# Mutating a helical minibinder against a MaoC-like protein

The target was a MaoC-like domain-containing protein from Bacteroidota, and the sequence used may be one domain of it. The binding site lay across β-strands and neighbouring loops, mixing hydrophobic, polar and charged side chains.

Target sequence: MNTIQRPKIDDVFTFDFTFTEEEIQLYAKISGDCNPIHVSESYSKDTIFGRCIVHGYYSISIFSKVYGTLLYPEEHILISQNAKYLKPIFTGIEYTSIFTVKEIHPDKNRVLYKNEIFQKETGELKVTGEALLMNRKHYSW

Starting binder, 83 residues: QNDESEEERERQLQKLQRELVKLFKQIRKLNNQIEIYEAAAKHAKDSDGRAAAEKKIKRLREQLKKLKAEMREIEAKIDRLQQ

Predicted starting complex, target first:
């Protein structure tokens, strides 16, 4: 094996996505979070949001998809994740997630990523956070 | 040979992705500025102040359109590089 790709500080990965109404209904059932703010349009139209909002925990599930399937996925282990939910996320709207390498800790096989979700059309920041990932294959120098 | 070609492709991809993020941040900044001038136009004390704010909004929206077109070009380059 001649080369194993390894991250560098300030490396960036992006992933575009949209949430569907079907996904939110399924997540509500699986999680048990059936709060009408997420699943009832008649209830939600009278709130400050004016429509149903995606569950905060489900909105960051995009980070799990990226780390588990796209960005160094072999042996990728999530150690910790934080998040600030700055603005609501809706179904049917296109978003961009951005992943930036902030810290590299080769002695512990770990990388700290900054995770952000933006509305693609406007650039409005919706969610921000950090995640610490371990990967014994790609994060060992 | 293949390792060197793959490293060059990775460097080019990172360059394009950084440019994409830079353009995206500029779009965010322009939209924030548009909000400021929209508020200024709404609360203008006379028609001259309102017209000045609206002229600025028009210029900013034109810049926004150009940035979005540039962003789509970068996305196309990224797609070609990955396939």
């Amino acid at each position: 094996m001649n080369t194993i790709q390894r991250p560098k500080i300030d490396d960036v990965f992006t992933f575009d996505f949209t949430f569907t109404e079907e996904e939110i209904q399924l997540y509500a059932k699986i999680s048990g979070d059936c709060n009408p703010i997420h699943v009832s349009e008649s209830y939600s139209k009278d709130t400050i949001f004016g429509r149903c909002i995606v569950h905060g925990y489900y909105s960051i599930s995009i980070f799990s998809k990226v780390y588990g399937t796209l960005l160094y996925p072999e042996e990728h282990i999530l150690i910790s994740q934080n998040a600030k939910y700055l603005k609501p996320i809706f179904t049917g709207i296109e978003y961009t997630s951005i992943f930036t390498v902030k810290e590299i800790h080769p002695d512990k096989n770990r990388v700290l990523y900054k995770n952000e979700i933006f509305q693609k059309e406007t650039g409005e920041l919706k969610v921000t956070g950090e995640a610490l990932l371990m990967n014994r294959k790609h994060y060992s120098w | 040979q293949n390792d060197e070609s793959e490293e060059e492709r990775e460097r080019q991809l990172q360059k394009l992705q950084r440019e994409l993020v830079k353009l995206f941040k500029q779009i965010r900044k322009l939209n924030n500025q548009i909000e400021i001038y929209e508020a200024a136009a709404k609360h203008a004390k006379d028609s001259d102040g309102r017209a000045a704010a609206e002229k600025k909004i028009k210029r900013l929206r034109e810049q926004l359109k150009k940035l979005k077109a540039e962003m789509r070009e970068i996305e196309a380059k990224i797609d070609r590089l990955q396939q």

All structures and binding effects were computed in silico, and none was measured.

In the starting model, binder helix 1 ran from target Asp11 and Val12, past Ile98 and Phe118, to the loop from Lys120 to Leu125, which helix 2 also reached. Each step mutated the best binder so far, the current lead, and was compared with it.

## Step 1: p.Glu6His

The p.Glu6His mutation, early in helix 1, left the ranking about level and was not kept. Glutamate had hydrogen-bonded to target Gln5, while histidine found no steady partner. That bond appeared dispensable, although new packing elsewhere may have compensated.

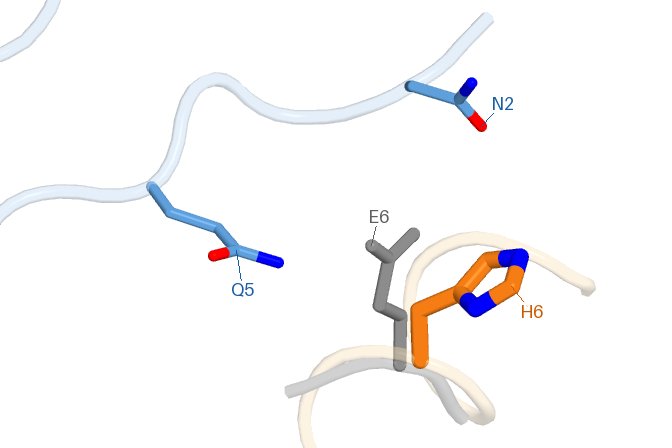
The p.Glu6His mutation near target Asn2 and Gln5, with the old side chain gray, the new one orange and target residues blue. In every panel, a dashed line is a polar contact in that particular model; the text counts only contacts that most of the models share.

## Step 2: p.Val21Pro

With p.Val21Pro in helix 1, the design ranked much as before, and valine stayed. Proline retained the packing against target Ile98 and added Val12. Its compact ring seemed to fit, though proline usually strains a helix.

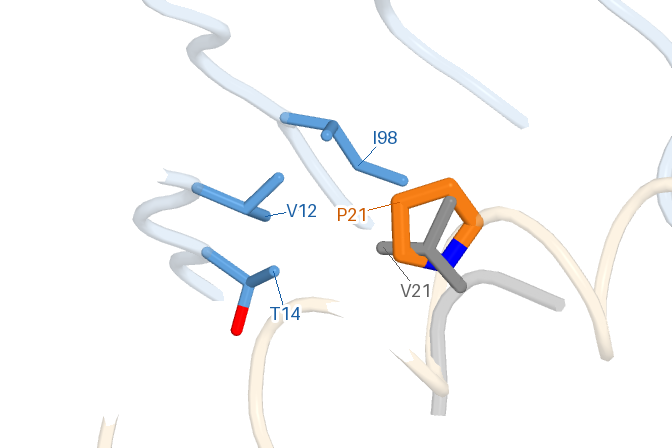
The p.Val21Pro mutation beside target Val12, Thr14 and Ile98.

## Step 3: p.Glu75Asp

In helix 2, p.Glu75Asp made little difference and was set aside. Both acids formed a salt bridge with target Lys120 and sat near the like charge of Asp16, so shortening the side chain preserved the local electrostatics.

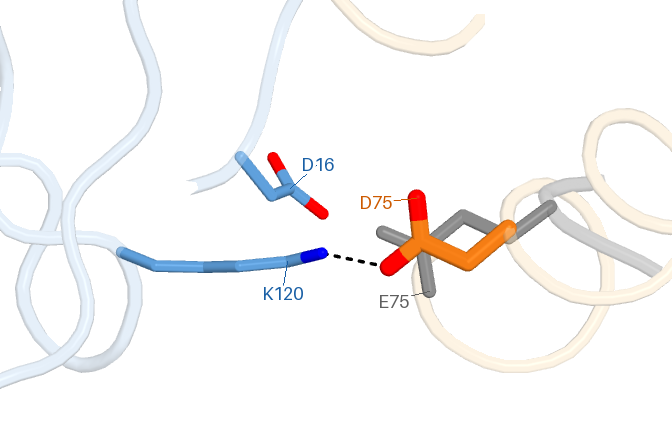
The p.Glu75Asp mutation with target Asp16 and Lys120.

## Step 4: p.Phe24Ala

The helix 1 mutation p.Phe24Ala underperformed in silico. Phenylalanine had rested against target Phe118, Lys120 and Gly123, whereas the alanine variant could not be placed reliably on the target. A methyl group was presumably too small to cover this patch.

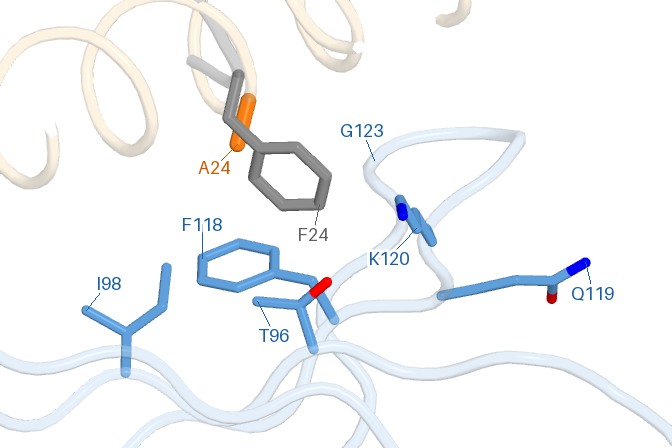
The p.Phe24Ala mutation facing target Ile98, Phe118, Lys120 and Gly123.

## Step 5: p.Gln17Arg

The p.Gln17Arg variant outperformed the starting design in silico and became the current lead. From helix 1, glutamine had only grazed target Val12, Phe13 and Thr14. Arginine settled against Val12 and Phe13, suggesting that its long chain and flat guanidinium group suited the strand surface.

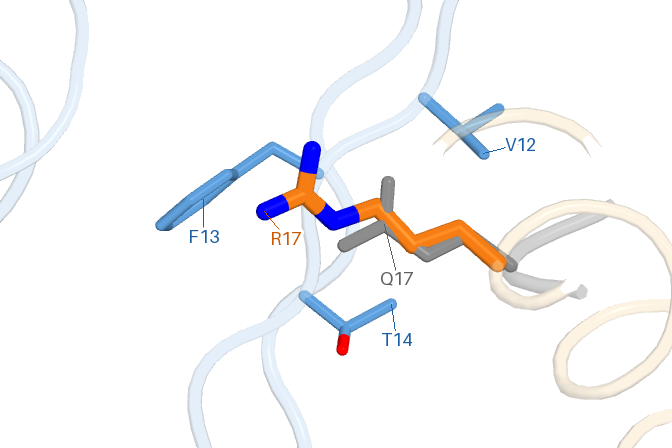
The p.Gln17Arg mutation alongside target Val12, Phe13 and Thr14.

## Step 6: p.Leu20Phe

Introducing p.Leu20Phe into helix 1 lowered the ranking. Leucine had scarcely reached target Thr14, while phenylalanine lay against both Thr14 and Thr96. Binder Ile27 lost contact with target Thr122 as Asn31 regained it, so the ring may have shifted the helix.

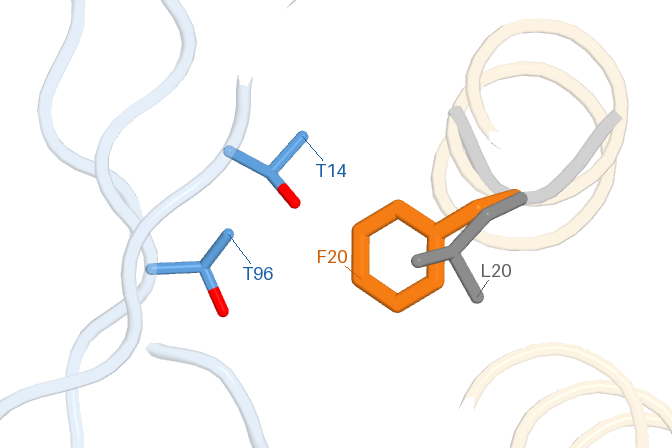
The p.Leu20Phe mutation beside target Thr14 and Thr96.

## Step 7: p.Phe24Leu

The p.Phe24Leu variant ranked roughly alongside the current lead, which was retained. Leucine gave up phenylalanine's contacts with target Thr96 and Ile98 but still covered Phe118, Lys120 and Gly123. Taken with the alanine result, this suggested that hydrophobic bulk mattered more than aromaticity.

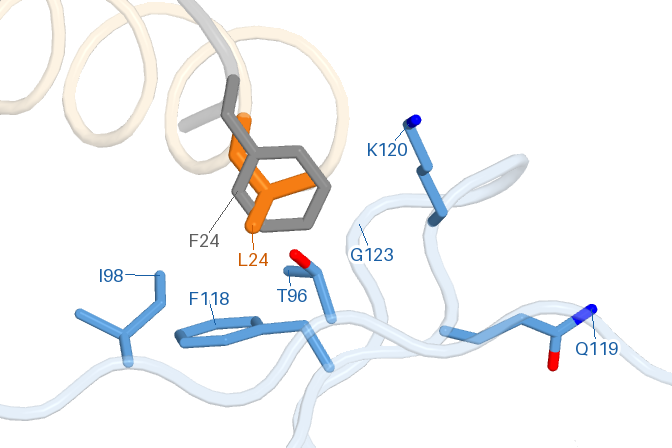
The p.Phe24Leu mutation among target Thr96, Ile98, Phe118, Lys120 and Gly123.

## Step 8: p.Gln14Met, p.Arg17Ala and p.Glu75Asp

Together, p.Gln14Met, p.Arg17Ala and p.Glu75Asp ranked far lower, and no dependable binding arrangement emerged. In helix 1, Gln14 had hydrogen-bonded to the target Val12 backbone, which methionine's side chain cannot do, and Arg17 had covered Val12 and Phe13. Since p.Glu75Asp had been neutral earlier, these two mutations were the likelier causes, but their effects could not be separated.

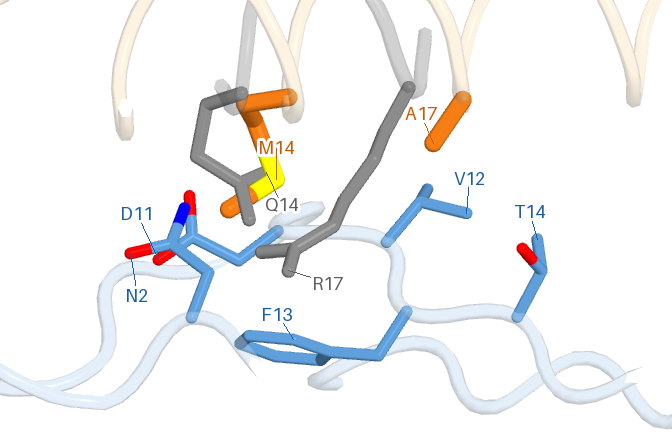
The p.Gln14Met and p.Arg17Ala mutations near target Asp11, Val12 and Phe13.

## Step 9: p.Asp3Trp, p.Phe24Gln and p.Lys68Leu

The combination of p.Asp3Trp, p.Phe24Gln and p.Lys68Leu underperformed in silico. Near the binder's N-terminus, tryptophan lost aspartate's contact with target Asn2. Polar Gln24 kept only Phe118 from the patch phenylalanine had covered. In helix 2, Leu68 touched target Thr122 but gave up lysine's salt bridge and backbone hydrogen bond with Glu121. Any of these losses could have contributed.

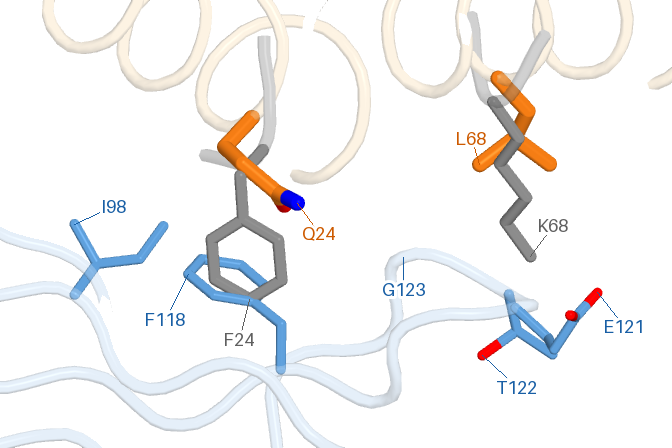
The p.Phe24Gln and p.Lys68Leu mutations near target Phe118, Glu121 and Thr122, with the old binder laid onto the new pose.

## Step 10: p.Val21Ile

Conservative though it was, p.Val21Ile ranked lower. Isoleucine added target Val12 to valine's contact with Ile98, but binder Phe24, one turn along, came away from target Ile98 and Gly123. As compact proline had been tolerated, the extra bulk plausibly disturbed its neighbour's seating.

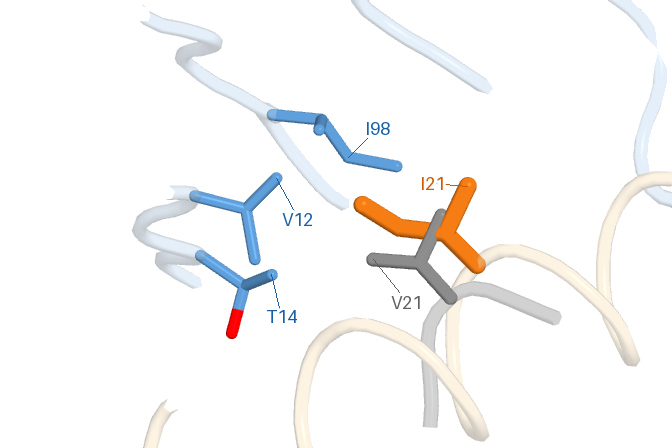
The p.Val21Ile mutation beside target Val12, Thr14 and Ile98.

## Step 11: p.Arg17Lys

The p.Arg17Lys variant fell far below the current lead. Arginine had lain against target Val12 and Phe13, but with lysine the complex could not be modelled with confidence. Positive charge alone was apparently insufficient, and arginine's shape or hydrogen-bonding capacity may have mattered.

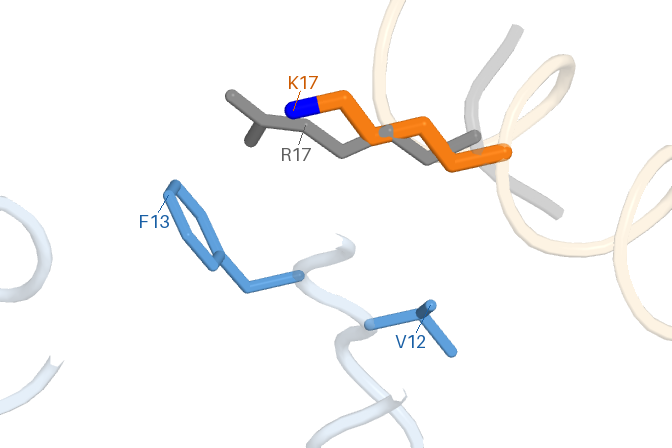
The p.Arg17Lys mutation next to target Val12 and Phe13.

## Step 12: p.Asn31Tyr

Farther along helix 1, p.Asn31Tyr ranked higher and joined Arg17 in the current lead. Asparagine had hydrogen-bonded to the target Thr122 backbone. Tyrosine instead hydrogen-bonded to Glu121 and lay against both loop residues. Its broad ring and polar tip probably outweighed the loss of binder Lys68's salt bridge to target Glu121.

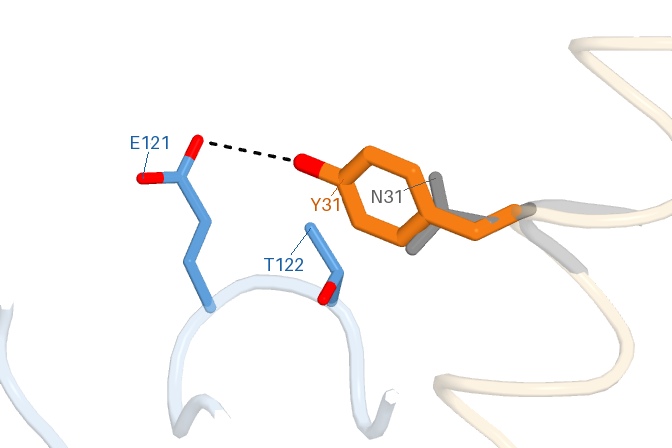
The p.Asn31Tyr mutation at target Glu121 and Thr122.

## Step 13: p.Lys68Tyr

On helix 2, p.Lys68Tyr underperformed in silico. Tyrosine preserved the hydrogen bond to the target Glu121 backbone and added packing there, while binder Val21 lost contact with target Val12. Lysine's charge may have suited the acidic loop even without a steady salt bridge.

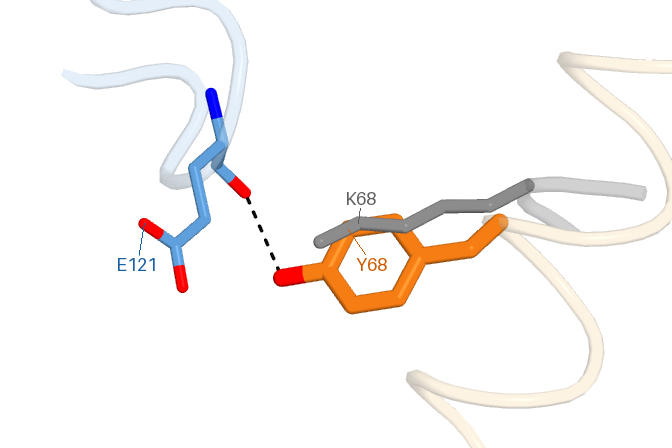
The p.Lys68Tyr mutation beside target Glu121.

## Step 14: p.Ile27Met

The helix 1 mutation p.Ile27Met ranked below the current lead. Methionine extended isoleucine's contact with target Thr122 to Glu121, and the binder's Lys68 salt bridge returned. However, binder Arg18 lost its salt bridge to target Asp11, and Val21 parted from target Val12. In this background, gains at the loop seemed to come at the strand's expense.

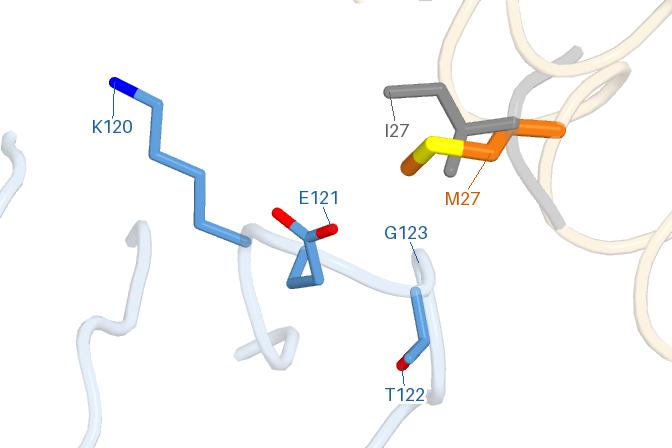
The p.Ile27Met mutation against the target loop from Lys120 to Gly123.

## Step 15: p.Ala39Gly

The ranking hardly moved with p.Ala39Gly, and alanine was retained. Neither residue made lasting contact with the target from this part of helix 1, and glycine's poorer helix propensity carried no evident penalty.

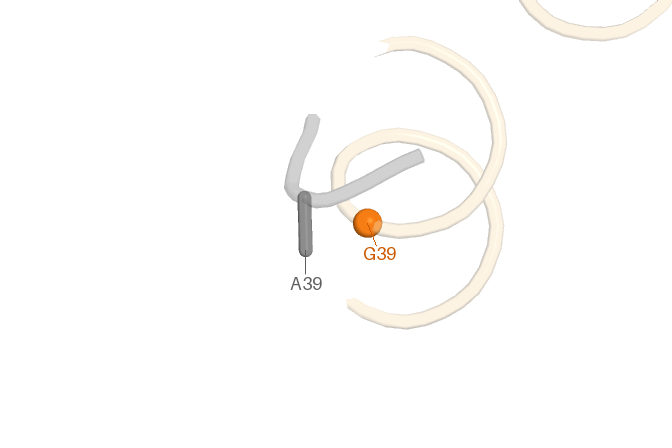
The p.Ala39Gly mutation, with no target residue close enough to be drawn.

## Step 16: p.Ile27Met, p.Arg28Asn and p.Met71Arg

Combining p.Ile27Met, p.Arg28Asn and p.Met71Arg outperformed the current lead in silico, and all three were carried forward. In helix 1, Met27 reached target Gly123 as well as Thr122. Asn28 traded arginine's contact with Gly123 for packing and a backbone hydrogen bond at target Leu125. In helix 2, Met71 had no stable partner by then, whereas Arg71 lay against target Lys120 and hydrogen-bonded to its backbone.

Binder Arg17 also gained a hydrogen bond to the target Val12 backbone, although the Arg18 salt bridge was lost. Engaging exposed backbone plausibly helped, but no single mutation could be credited. Met27 had ranked lower alone, so its companions either changed its fit or outweighed its cost.

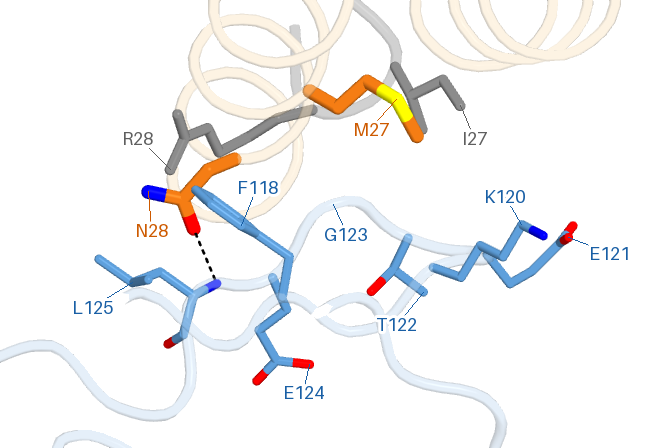
The p.Arg28Asn and p.Ile27Met mutations near target Thr122, Gly123 and Leu125.

## Step 17: p.Gln14Asn

With p.Gln14Asn, the design ranked far lower. Asparagine kept the hydrogen bond to the target Val12 backbone and added one to Asp11, but no longer packed against Val12. Binder Arg17 lost its own bond to that backbone, and Phe24 left target Ile98. The shorter amide may have pulled helix 1 out of position.

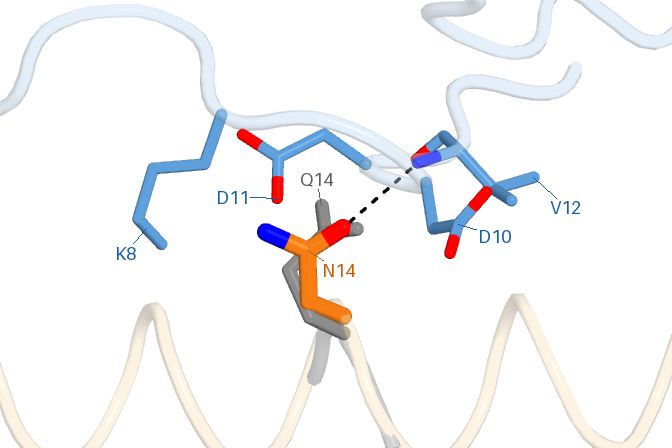
The p.Gln14Asn mutation near target Lys8, Asp10, Asp11 and Val12.

## Step 18: p.Glu10Gln

Removing a helix 1 charge through p.Glu10Gln was roughly neutral, and glutamate stayed. Neither side chain engaged the target consistently, and some lost packing at binder Phe24 and Asn28 had no clear effect.

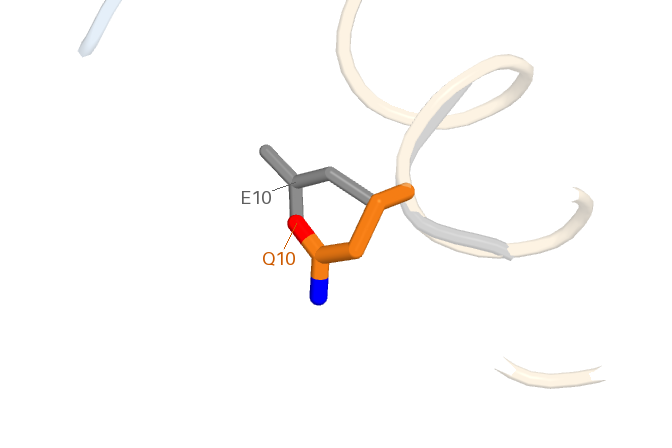
The p.Glu10Gln mutation, with no target residue near enough to be shown.

## Step 19: p.Glu75Asp

On this lead, p.Glu75Asp again ranked about the same and was not adopted. Aspartate held the salt bridge to target Lys120 and now avoided the like charge of Asp16, without apparent benefit.

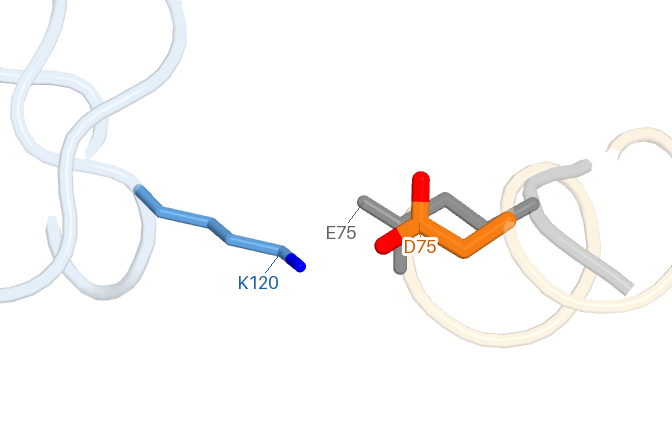
The p.Glu75Asp mutation with target Lys120.

## The resulting design

The best design came from step 16 and carried p.Gln17Arg, p.Ile27Met, p.Arg28Asn, p.Asn31Tyr and p.Met71Arg. It ranked far higher than the start, with a confidently predicted interface.

Final binder: QNDESEEERERQLQKLRRELVKLFKQMNKLYNQIEIYEAAAKHAKDSDGRAAAEKKIKRLREQLKKLKAERREIEAKIDRLQQ

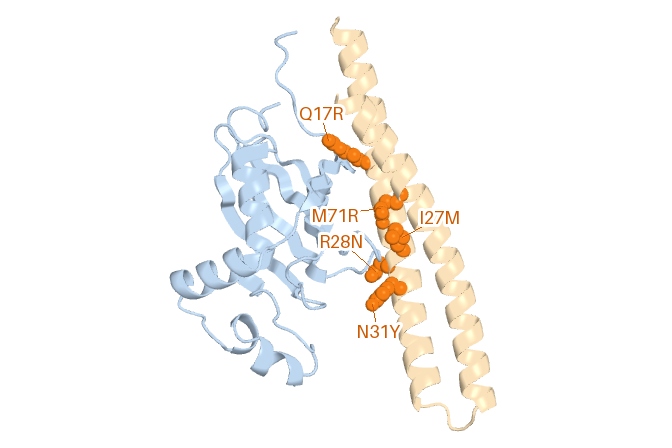
The whole final complex, with the target pale blue, the binder pale orange and side chains that differ from the start as orange spheres.

## What this target wants from a binder

At the target strand around Val12, the predictions favored binder Gln14 and Arg17, both packing against the strand and hydrogen-bonding to its backbone. Over target Ile98 and Phe118, they favored a compact residue at binder position 21 and a large hydrophobic one at 24, either phenylalanine or leucine.

Along the target loop from Lys120 to Leu125, they favored binder Tyr31 for its broad contact, with Met27, Asn28 and Arg71 supported only as a set. Binder Lys68 paired with target Glu121 in the final model, and either acid at position 75 paired with Lys120. Binder Asn32 and Glu35 also reached target Lys87, but went untested.

The predictions argued against extra bulk at binder positions 20 and 21, alanine at 24, tyrosine at 68, and the seemingly conservative Asn14 and Lys17. Overall, they favored keeping strand and loop engaged together, since new local contacts often ranked lower when others loosened along the helix.